# Side-chain swaps in an antibody Fv against a DUF7644 domain-containing protein

Target, a DUF7644 domain-containing protein (possibly just one domain of it): MNKFKKWFNKKILGNINSVYKVTYKYTTQSGREEDLVIRVIESNTVKAKYKADDLVMSKIAYKDNIKFVNIREE

Starting antibody Fv, numbered sequentially along each chain: VH: EVKLQESGPSLVKPSQTLSLTCSVTGDSRSLGYWSWIRQFPGNRLEYMGFVQNSGSANYNPSLKSRISITRDTSKNQYYLDLNSVTTEDTAVYYCANTWKGYWGQGTTVTVSS VL: DIELTQSPATLSVTPGNSVSISCRASQSLQEYEGIHQLFWYQQKSHESPRLLIKYAILLASGIPSRFSGSGSGTDFTLSINSVETEDLAVYFCQQDKGGLYTFGGGTKLEIK

Structure prediction before any mutation:
């Protein structure tokens, strides 16, 4: 699917899921910052962000040590 | 599926410590923290703080000098201790996981002589 | 602290009409483009709060589609299209961006 057709389906029709790369940083017990990258499939950025946040809260259990960095459609 | 239930005294005298227990049942393995929230007469909600499964806690600064939130993961129980209560601490107390929208029924605590 | 101011404090509405409830934050709740750390709750008499809206615009599971959220930055709106009698409740906004979670003062929706 070329870029225009993908764009049209997403922007005009709203009927295509995309892969979203969601990046977090967390601080280890030693004070070192590490990246956490989660990829989710969703139809828009807000849904993707929520889905990634839900996975983070279920897997890591350390809310205070995790900071959202960015989200990108791939 | 996850259920939260508050328990503890309904009447506490001024200057005493208010101690409440949150008992959690159901599959809570995906939940990483547990909050206490209270609701005053007149509907105002106040977030009191939370404890993570690790034991790390975070508190509302207005309560920091007199609050303790702890847990016993083997019992799947979470505890609120609020020291030196006054009549202004009269409220309905909820335990919750606000991320998932899970709230207990709430327990009414009256602080009175 | 991020303060949340709700208006109006009380609304009276005839079933079938639509209403909007406002929530204003003292600081931006935007975490990223299009993503705001703002939530809406419904609380019926003698019940605990029920989550309605996540991230300002996402309808929570099991919530009727007549509820919707909008807004950005500091100004947010909960809309109820064609109010039903079971919508009698107090509505709260809640923010999750600051270091301390805070709630709005509530808006009481009365049914006439």
């Amino acid at each position: 699917m070329n870029k225009f057709k993908k764009w049209f389906n997403k922007k005009i029709l709203g009927n295509i899921n995309s892969v979203y790369k969601v990046t977090y940083k967390y601080t280890t017990q030693s004070g070192r910052e590490e990246d956490l990258v989660i990829r989710v499939i969703e139809s828009n950025t807000v849904k993707a962000k929520y889905k990634a946040d839900d996975l983070v809260m279920s897997k890591i259990a350390y809310k205070d040590n995790i900071k959202f960095v960015n989200i990108r459609e791939e | 599926e996850v259920k939260l239930q508050e328990s503890g005294p309904s009447l506490v005298k001024p200057s005493q410590t208010l101690s409440l227990t949150c008992s959690v049942t159901g599959d809570s393995r995906s939940l990483g923290y547990w909050s206490w929230i209270r609701q005053f007469p007149g509907n105002r909600l106040e977030y009191m703080g939370f404890v993570q499964n690790s034991g790390s806690a975070n508190y509302n600064p207005s309560l920091k000098s007199r609050i303790s939130i702890t847990r016993d993961t083997s019992k799947n129980q979470y505890y609120l201790d609020l020291n030196s209560v006054t009549t202004e601490d009269t409220a309905v107390y909820y335990c919750a996981n606000t991320w998932k929208g899970y709230w207990g029924q709430g327990t009414t605590v009256t602080v009175s002589s | 602290d991020i303060e949340l101011t709700q208006s109006p404090a009380t609304l009276s509405v005839t079933p079938g009409n639509s209403v909007s409830i406002s929530c204003r934050a003292s600081q931006s709740l935007q975490e990223y483009e299009g993503i705001h750390q703002l939530f809406w709750y419904q609380q019926k008499s003698h019940e605990s709060p029920r989550l309605l809206i996540k991230y300002a615009i996402l309808l929570a599971s099991g919530i009727p589609s007549r509820f919707s959220g909008s807004g950005s930055g500091t100004d947010f709106t909960l809309s109820i299209n064609s109010v039903e009698t079971e919508d009698l409740a107090v509505y709260f906004c809640q923010q999750d961006k600051g270091g301390l979670y805070t709630f709005g003062g509530g808006t009481k929706l009365e049914i006439k």

Every structure described here, and every gain, loss or lack of change in binding, was computed rather than measured.

## 1. Heavy-chain Ser30Tyr and light-chain Leu58Met

Combining heavy-chain Ser30Tyr with light-chain Leu58Met gave a much poorer predicted binder than the starting design, which remained the incumbent. Ser30 had only grazed target Met57 and Ser58, whereas Leu58 had nestled against target Val46, Lys47 and Tyr50. The candidate could not be placed reliably on the target, so its new contacts were unknown, and neither swap could be blamed alone.

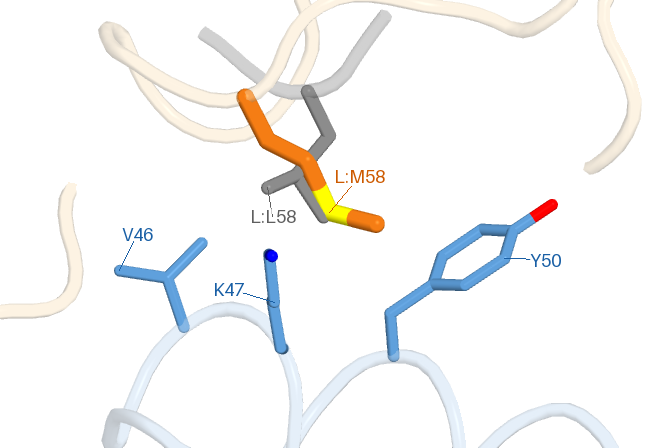
Light-chain Leu58Met, with the old side chain in gray, the new one in orange, and target Val46, Lys47 and Tyr50 in blue. Here and below, any dashes link polar atoms that lie close in one sampled model; the text counts only contacts that most of the models share.

## 2. Light-chain Tyr55Arg and Tyr101Thr

With light-chain Tyr55Arg and Tyr101Thr, predicted affinity decreased sharply. Tyr55 had lain against target Val46, Lys49 and Tyr50 and hydrogen-bonded to Asp53, while Tyr101 had both touched and hydrogen-bonded to target Lys63. No dependable binding mode emerged. Losing either ring could have mattered, as could bringing a positive arginine near target Lys49.

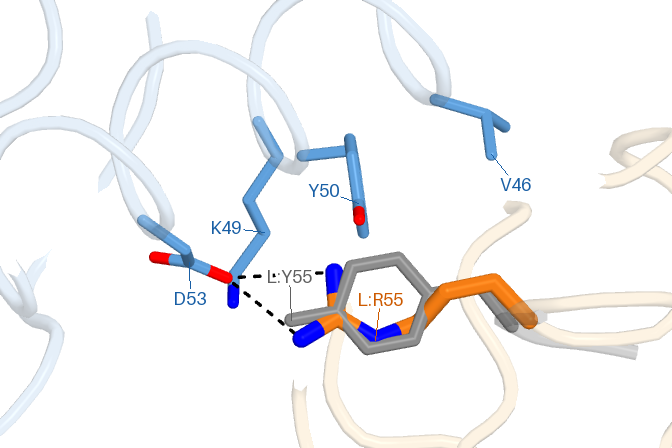
Light-chain Tyr55Arg beside target Val46, Lys49, Tyr50 and Asp53.

## 3. Light-chain Tyr55Asp

On its own, light-chain Tyr55Asp made a poorer predicted binder. The resulting complex was uncertain, but the old contacts suggested a cause. Aspartate is too short to replace the ring against target Val46, Lys49 and Tyr50, and it would present a negative charge to target Asp53 in place of a hydrogen-bond donor.

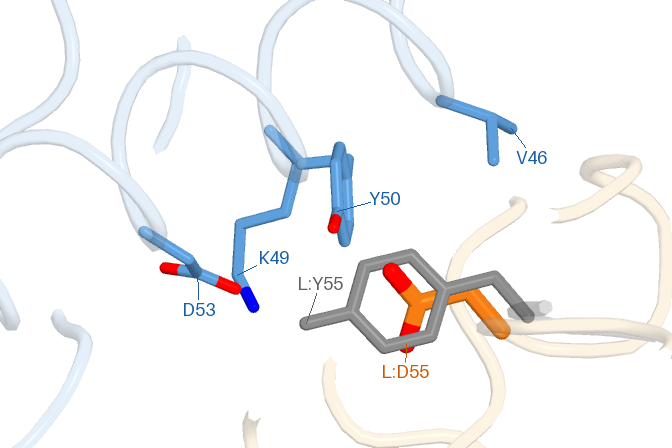
Light-chain Tyr55Asp with target Val46, Lys49, Tyr50 and Asp53.

## 4. Heavy-chain Phe50Trp

Heavy-chain Phe50Trp left predicted affinity about the same and was not kept. The phenylalanine, in CDR-H2, had scarcely reached target Asp64, and the larger tryptophan rested against it. An aromatic ring laid on a charged side chain probably offered little, since a carboxylate prefers water or polar partners.

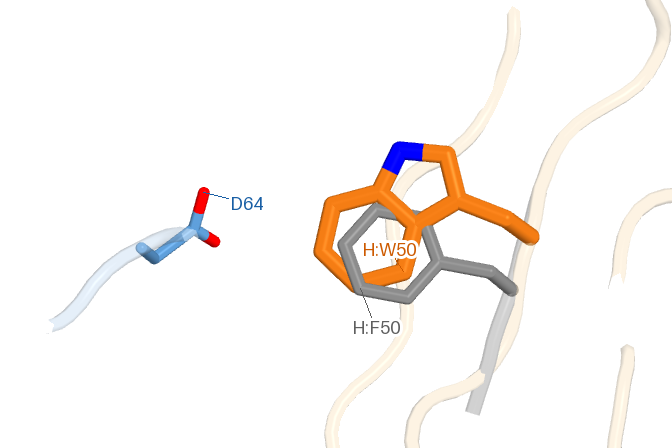
Heavy-chain Phe50Trp next to target Asp64.

## 5. Heavy-chain Gly32Thr and light-chain Leu58Asp

The candidate carrying heavy-chain Gly32Thr and light-chain Leu58Asp was a far poorer predicted binder. Gly32 had been in marginal contact with target Met57 and Ala61, and the new arrangement was too uncertain to interpret. A charge may have been costly where leucine had covered target Val46 and Tyr50, or threonine may have crowded CDR-H1. The pairing left both possibilities open.

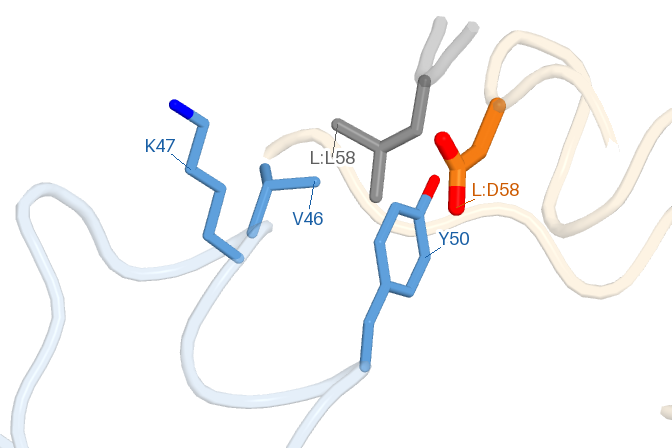
Light-chain Leu58Asp among target Val46, Lys47 and Tyr50.

## 6. Heavy-chain Ser30Arg

Heavy-chain Ser30Arg made no real difference to predicted affinity, and the incumbent stayed. Serine had brushed target Met57 and Ser58, and arginine merely brushed Leu55 and Ser58. Heavy-chain Gln52 also gained contact with target Ala61, without evident benefit. Position 30 seemed to lie at the rim, where a long side chain could be accommodated without contributing.

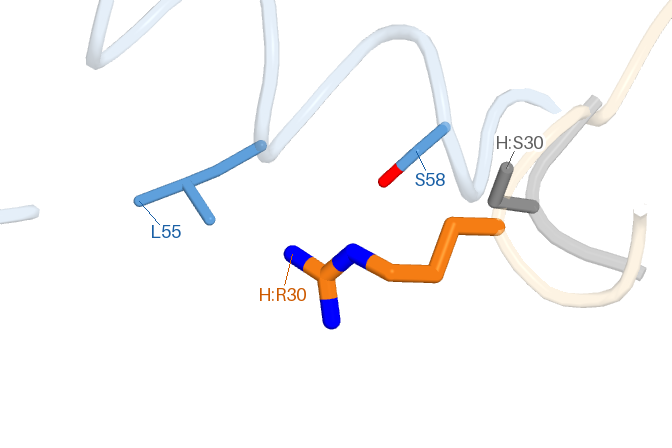
Heavy-chain Ser30Arg near target Leu55 and Ser58.

## 7. Light-chain Leu58Val

After the single swap light-chain Leu58Val, predicted affinity decreased greatly. No trustworthy complex was obtained. Valine is hydrophobic like leucine, but it is shorter and branches closer to the backbone, so it may have failed to fill the space against target Val46, Lys47 and Tyr50.

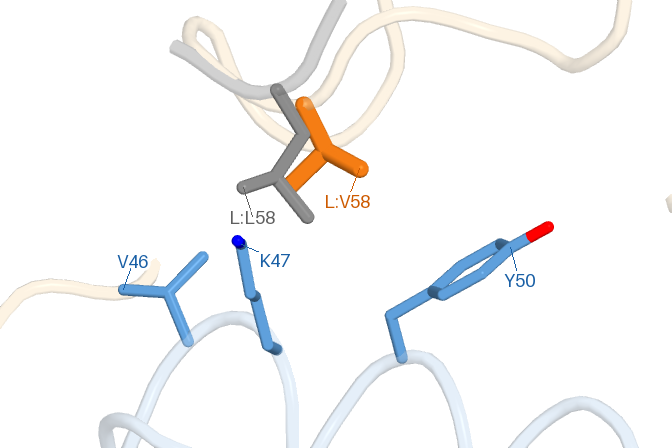
Light-chain Leu58Val with target Val46, Lys47 and Tyr50.

## 8. Light-chain Leu58Phe

Light-chain Leu58Phe produced a much poorer predicted binder. Its position on the target was unresolved, though a broad, rigid ring could plausibly have crowded the patch around target Val46 and Tyr50. With both a smaller and a larger hydrophobic residue faring badly, this CDR-L2 site appeared to depend on leucine's particular shape.

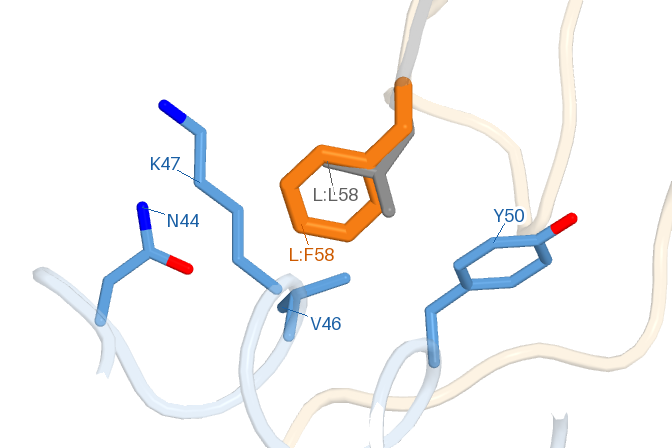
Light-chain Leu58Phe, overlaid on the earlier design's pose, with target Asn44, Val46, Lys47 and Tyr50.

## 9. Heavy-chain Phe50Trp and light-chain Tyr101Ile

Together, heavy-chain Phe50Trp and light-chain Tyr101Ile left predicted affinity essentially unchanged, and neither was adopted. This time the tryptophan leaned on target Tyr62. Isoleucine gave up the tyrosine's hydrogen bond and packing with target Lys63 and found no lasting partner. Because Phe50Trp alone had been neutral, those Lys63 contacts were probably dispensable.

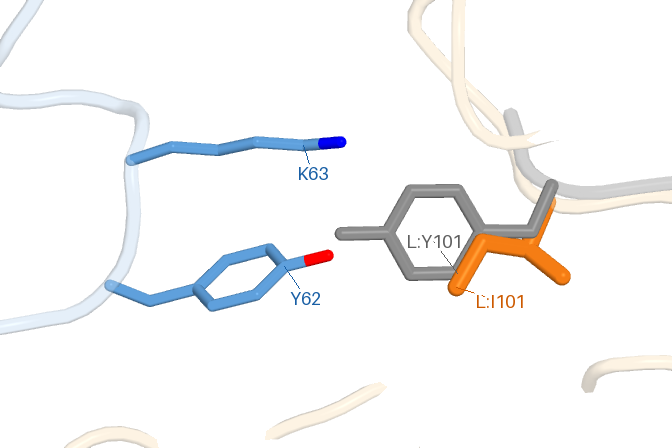
Light-chain Tyr101Ile alongside target Tyr62 and Lys63.

## 10. Light-chain Tyr32Gly

Light-chain Tyr32Gly decreased predicted affinity. This CDR-L1 tyrosine had lain across Phe68, Asn70 and Ile71 on a target strand, and without it the Fv had no well-defined placement. Glycine removes the whole side chain and loosens the backbone, either of which could have accounted for the loss.

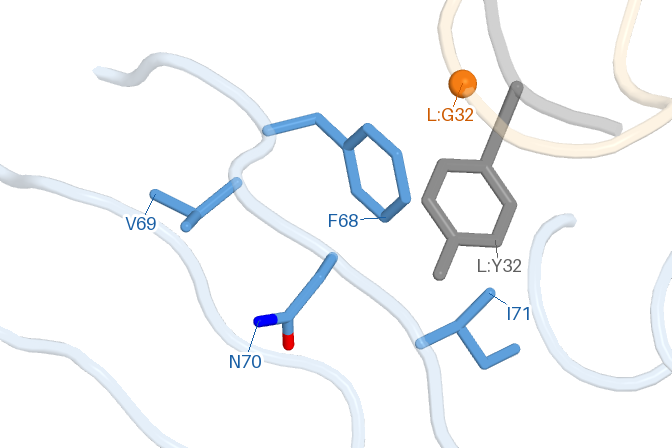
Light-chain Tyr32Gly with target Phe68, Val69, Asn70 and Ile71.

## 11. Heavy-chain Arg29Leu and light-chain Tyr55Phe

Pairing heavy-chain Arg29Leu with light-chain Tyr55Phe yielded a far poorer predicted binder. Arg29 had only skimmed target Ser58, and the new contacts could not be established. Phenylalanine keeps the ring of Tyr55 but lacks the hydroxyl for bonding to target Asp53. That was a plausible cause, although an effect of Arg29Leu on its own loop could not be excluded.

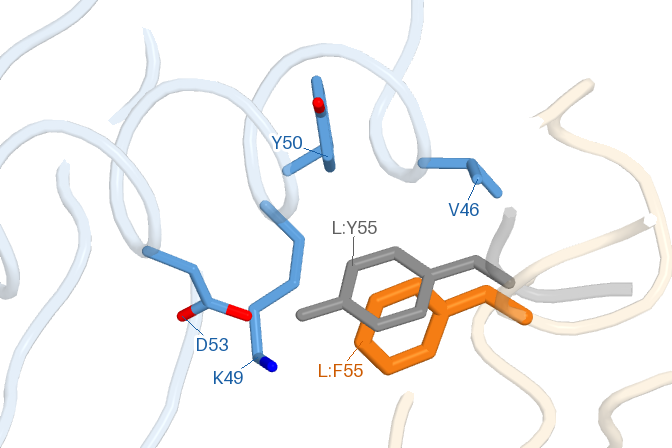
Light-chain Tyr55Phe beside target Val46, Lys49, Tyr50 and Asp53.

## 12. Light-chain Tyr32Leu and Leu58Met

When light-chain Tyr32Leu and Leu58Met were combined, predicted affinity decreased steeply. The swaps altered both the ring facing target Phe68, Asn70 and Ile71 and the leucine facing the target helix, and no reliable complex resulted. Leu58Met had now appeared in two large losses, but each time with a partner, so its own share was unknown.

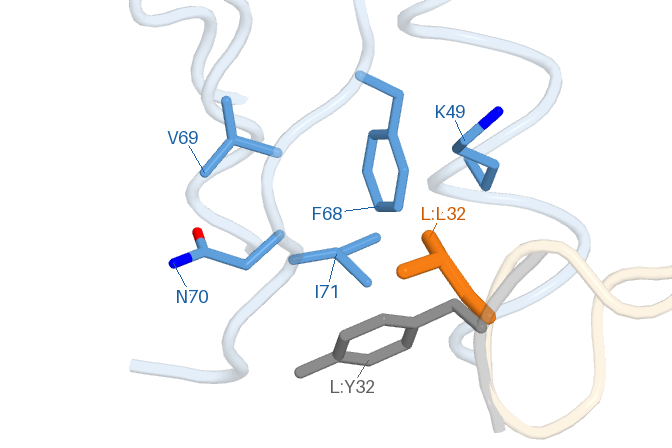
Light-chain Tyr32Leu, superimposed on the earlier design's pose, with target Lys49, Phe68, Val69, Asn70 and Ile71.

## 13. Heavy-chain Phe50Trp and light-chain Tyr55Ala

Heavy-chain Phe50Trp plus light-chain Tyr55Ala was a much poorer predicted binder, leaving the starting design as the incumbent. The binding geometry was uncertain, but the neutrality of Phe50Trp alone pointed to the alanine. A methyl group could neither span target Val46, Lys49 and Tyr50 nor hydrogen-bond to Asp53.

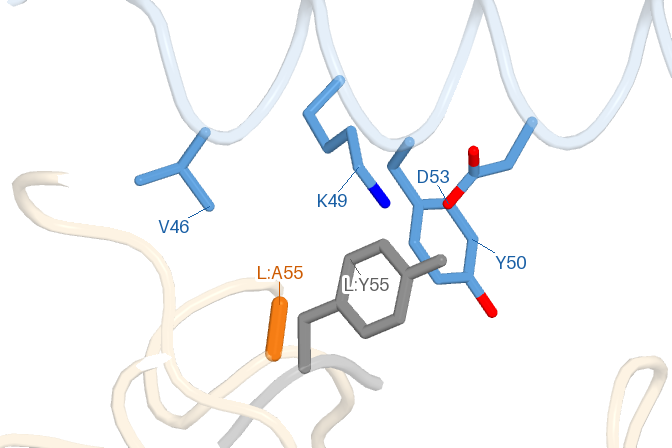
Light-chain Tyr55Ala among target Val46, Lys49, Tyr50 and Asp53.

## 14. Heavy-chain Gln52Lys and Lys100Arg

With heavy-chain Gln52Lys and Lys100Arg, predicted affinity increased greatly, and this candidate became the incumbent. Gln52 had rested on target Tyr62, whereas lysine hydrogen-bonded to the backbone of target Asp64. Arg100 preserved the salt bridge that Lys100 had made with target Asp54.

Elsewhere, heavy-chain Ser54 gained a hydrogen bond to target Asp64, the backbone of heavy-chain Trp99 gained one to target Tyr50, and light-chain Ile35 met target Thr45. Light-chain Asp96 and Tyr101 lost their hold on target Lys63. A positive charge near Asp64 may have helped, as may arginine's broader charged group at Asp54, but the swaps were not tested separately.

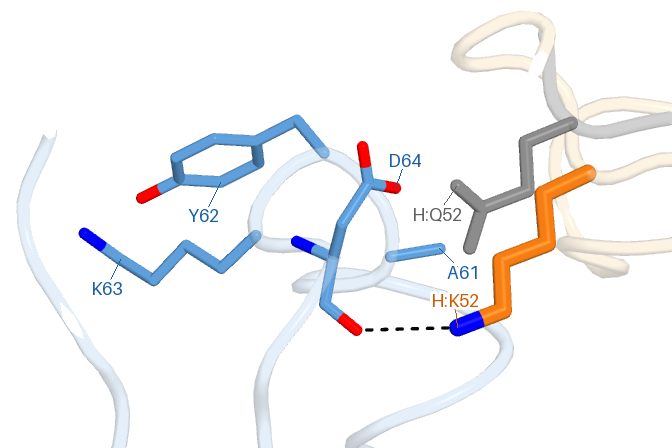
Heavy-chain Gln52Lys with target Ala61, Tyr62, Lys63 and Asp64.

## 15. Heavy-chain Ser54Tyr

Adding heavy-chain Ser54Tyr gave a better predicted binder, and the swap was carried forward. Serine's hydrogen bond to target Asp64 gave way to tyrosine packing against target Tyr62. Burying ring surface on this target loop was probably worth more than a small polar contact that had to compete with water.

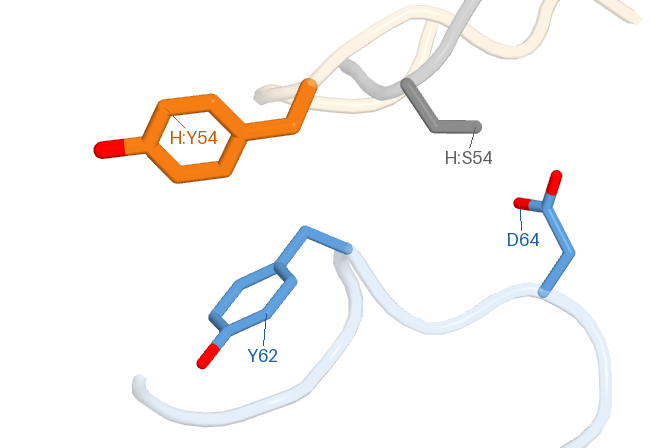
Heavy-chain Ser54Tyr near target Tyr62 and Asp64.

## 16. Heavy-chain Trp99Leu

Heavy-chain Trp99Leu caused a large decrease in predicted affinity and was discarded. Like tryptophan, leucine touched target Tyr50, Asp53, Asp54 and Met57 and bonded to Tyr50 through its backbone, but the side-chain hydrogen bonds to Tyr50 and Asp54 disappeared. Light-chain Leu58 also lost contact with target Tyr50.

A new backbone hydrogen bond from heavy-chain Ser30 to target Ser58, and added packing of heavy-chain Arg100 against target Asp54, did not compensate. The cost may have come from the missing hydrogen bonds or from losing a flat ring against the helix.

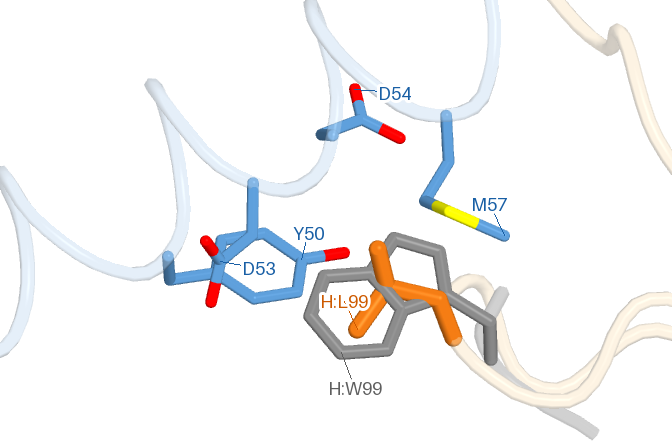
Heavy-chain Trp99Leu with target Tyr50, Asp53, Asp54 and Met57.

## 17. Heavy-chain Trp99Phe and light-chain Gln37Lys

Heavy-chain Trp99Phe with light-chain Gln37Lys increased predicted affinity, and both entered the incumbent. Phenylalanine kept the same neighbors and backbone bond as leucine had, and lost the same side-chain hydrogen bonds. This suggested that leucine's main shortcoming had been the lack of an aromatic ring.

Gln37 had made no persistent target contact, and its replacement sat near target Lys49, a like-charge pairing that would normally be unfavorable. The contacts therefore did not explain the gain, and neither swap could be credited alone.

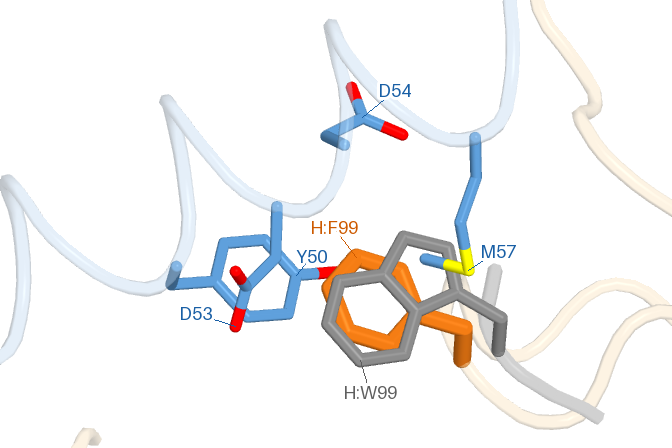
Heavy-chain Trp99Phe beside target Tyr50, Asp53, Asp54 and Met57.

## 18. Heavy-chain Asn53Gln

After heavy-chain Asn53Gln, predicted affinity held roughly steady, so the incumbent was retained. Asparagine had made only glancing contact with target Ser58, and the longer glutamine found no consistent partner. There was apparently little to gain or lose by exchanging these amides.

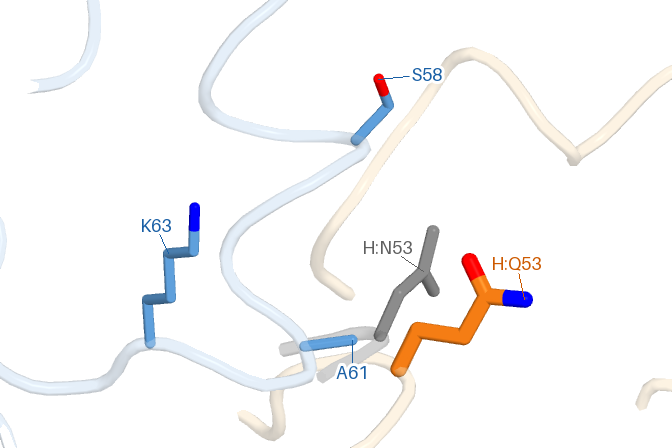
Heavy-chain Asn53Gln with target Ser58, Ala61 and Lys63.

## The final design and what the target favors

The best design overall was candidate 17: VH: EVKLQESGPSLVKPSQTLSLTCSVTGDSRSLGYWSWIRQFPGNRLEYMGFVKNYGSANYNPSLKSRISITRDTSKNQYYLDLNSVTTEDTAVYYCANTFRGYWGQGTTVTVSS VL: DIELTQSPATLSVTPGNSVSISCRASQSLQEYEGIHKLFWYQQKSHESPRLLIKYAILLASGIPSRFSGSGSGTDFTLSINSVETEDLAVYFCQQDKGGLYTFGGGTKLEIK

It carried heavy-chain Gln52Lys, Ser54Tyr, Trp99Phe and Lys100Arg together with light-chain Gln37Lys. It was a far better predicted binder than the starting design, and its interface was modelled with confidence.

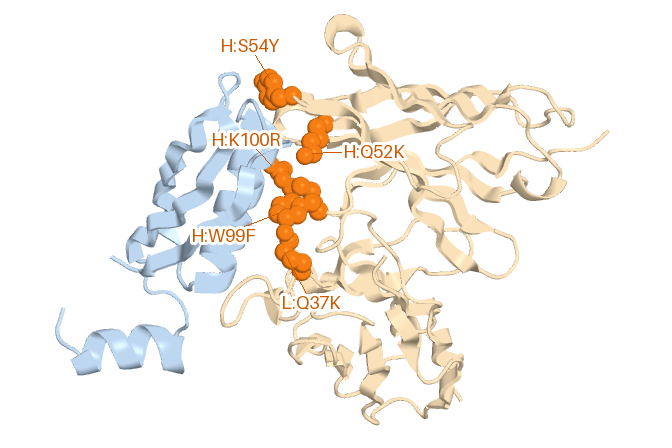
The whole final complex, with the target in pale blue, the binder in pale orange, and side chains that differ from the start as orange spheres.

The predictions favored a binder that covered the target helix from Val46 to Met57 with closely fitting aromatic and hydrophobic side chains. On the light chain, that meant leucine at 58 against target Val46 and Lys47, and tyrosine at 55 supplying both a ring and a hydrogen bond to target Asp53. On the heavy chain, it meant an aromatic residue at 99, with Tyr33 also covering target Met57. Light-chain Tyr32 extended the interface onto the target strand around Phe68.

Around this core, the favored design matched the target's acidic residues with positive charges, forming salt bridges from heavy-chain Lys52 to target Asp64 and from heavy-chain Arg100 to target Asp54. Heavy-chain Ser56 also hydrogen-bonded to that Asp64. Tyrosine was preferred to serine at heavy-chain 54, where it lay against target Ala61 in the final model.

Little came of the swaps that added bulk at heavy-chain 50 and 53 or arginine at 30, and contacts with target Lys63 appeared expendable. The changes the predictions argued against most clearly were resizing light-chain Leu58, stripping the ring from light-chain Tyr55 or Tyr32, and replacing the aromatic residue at heavy-chain 99 with leucine.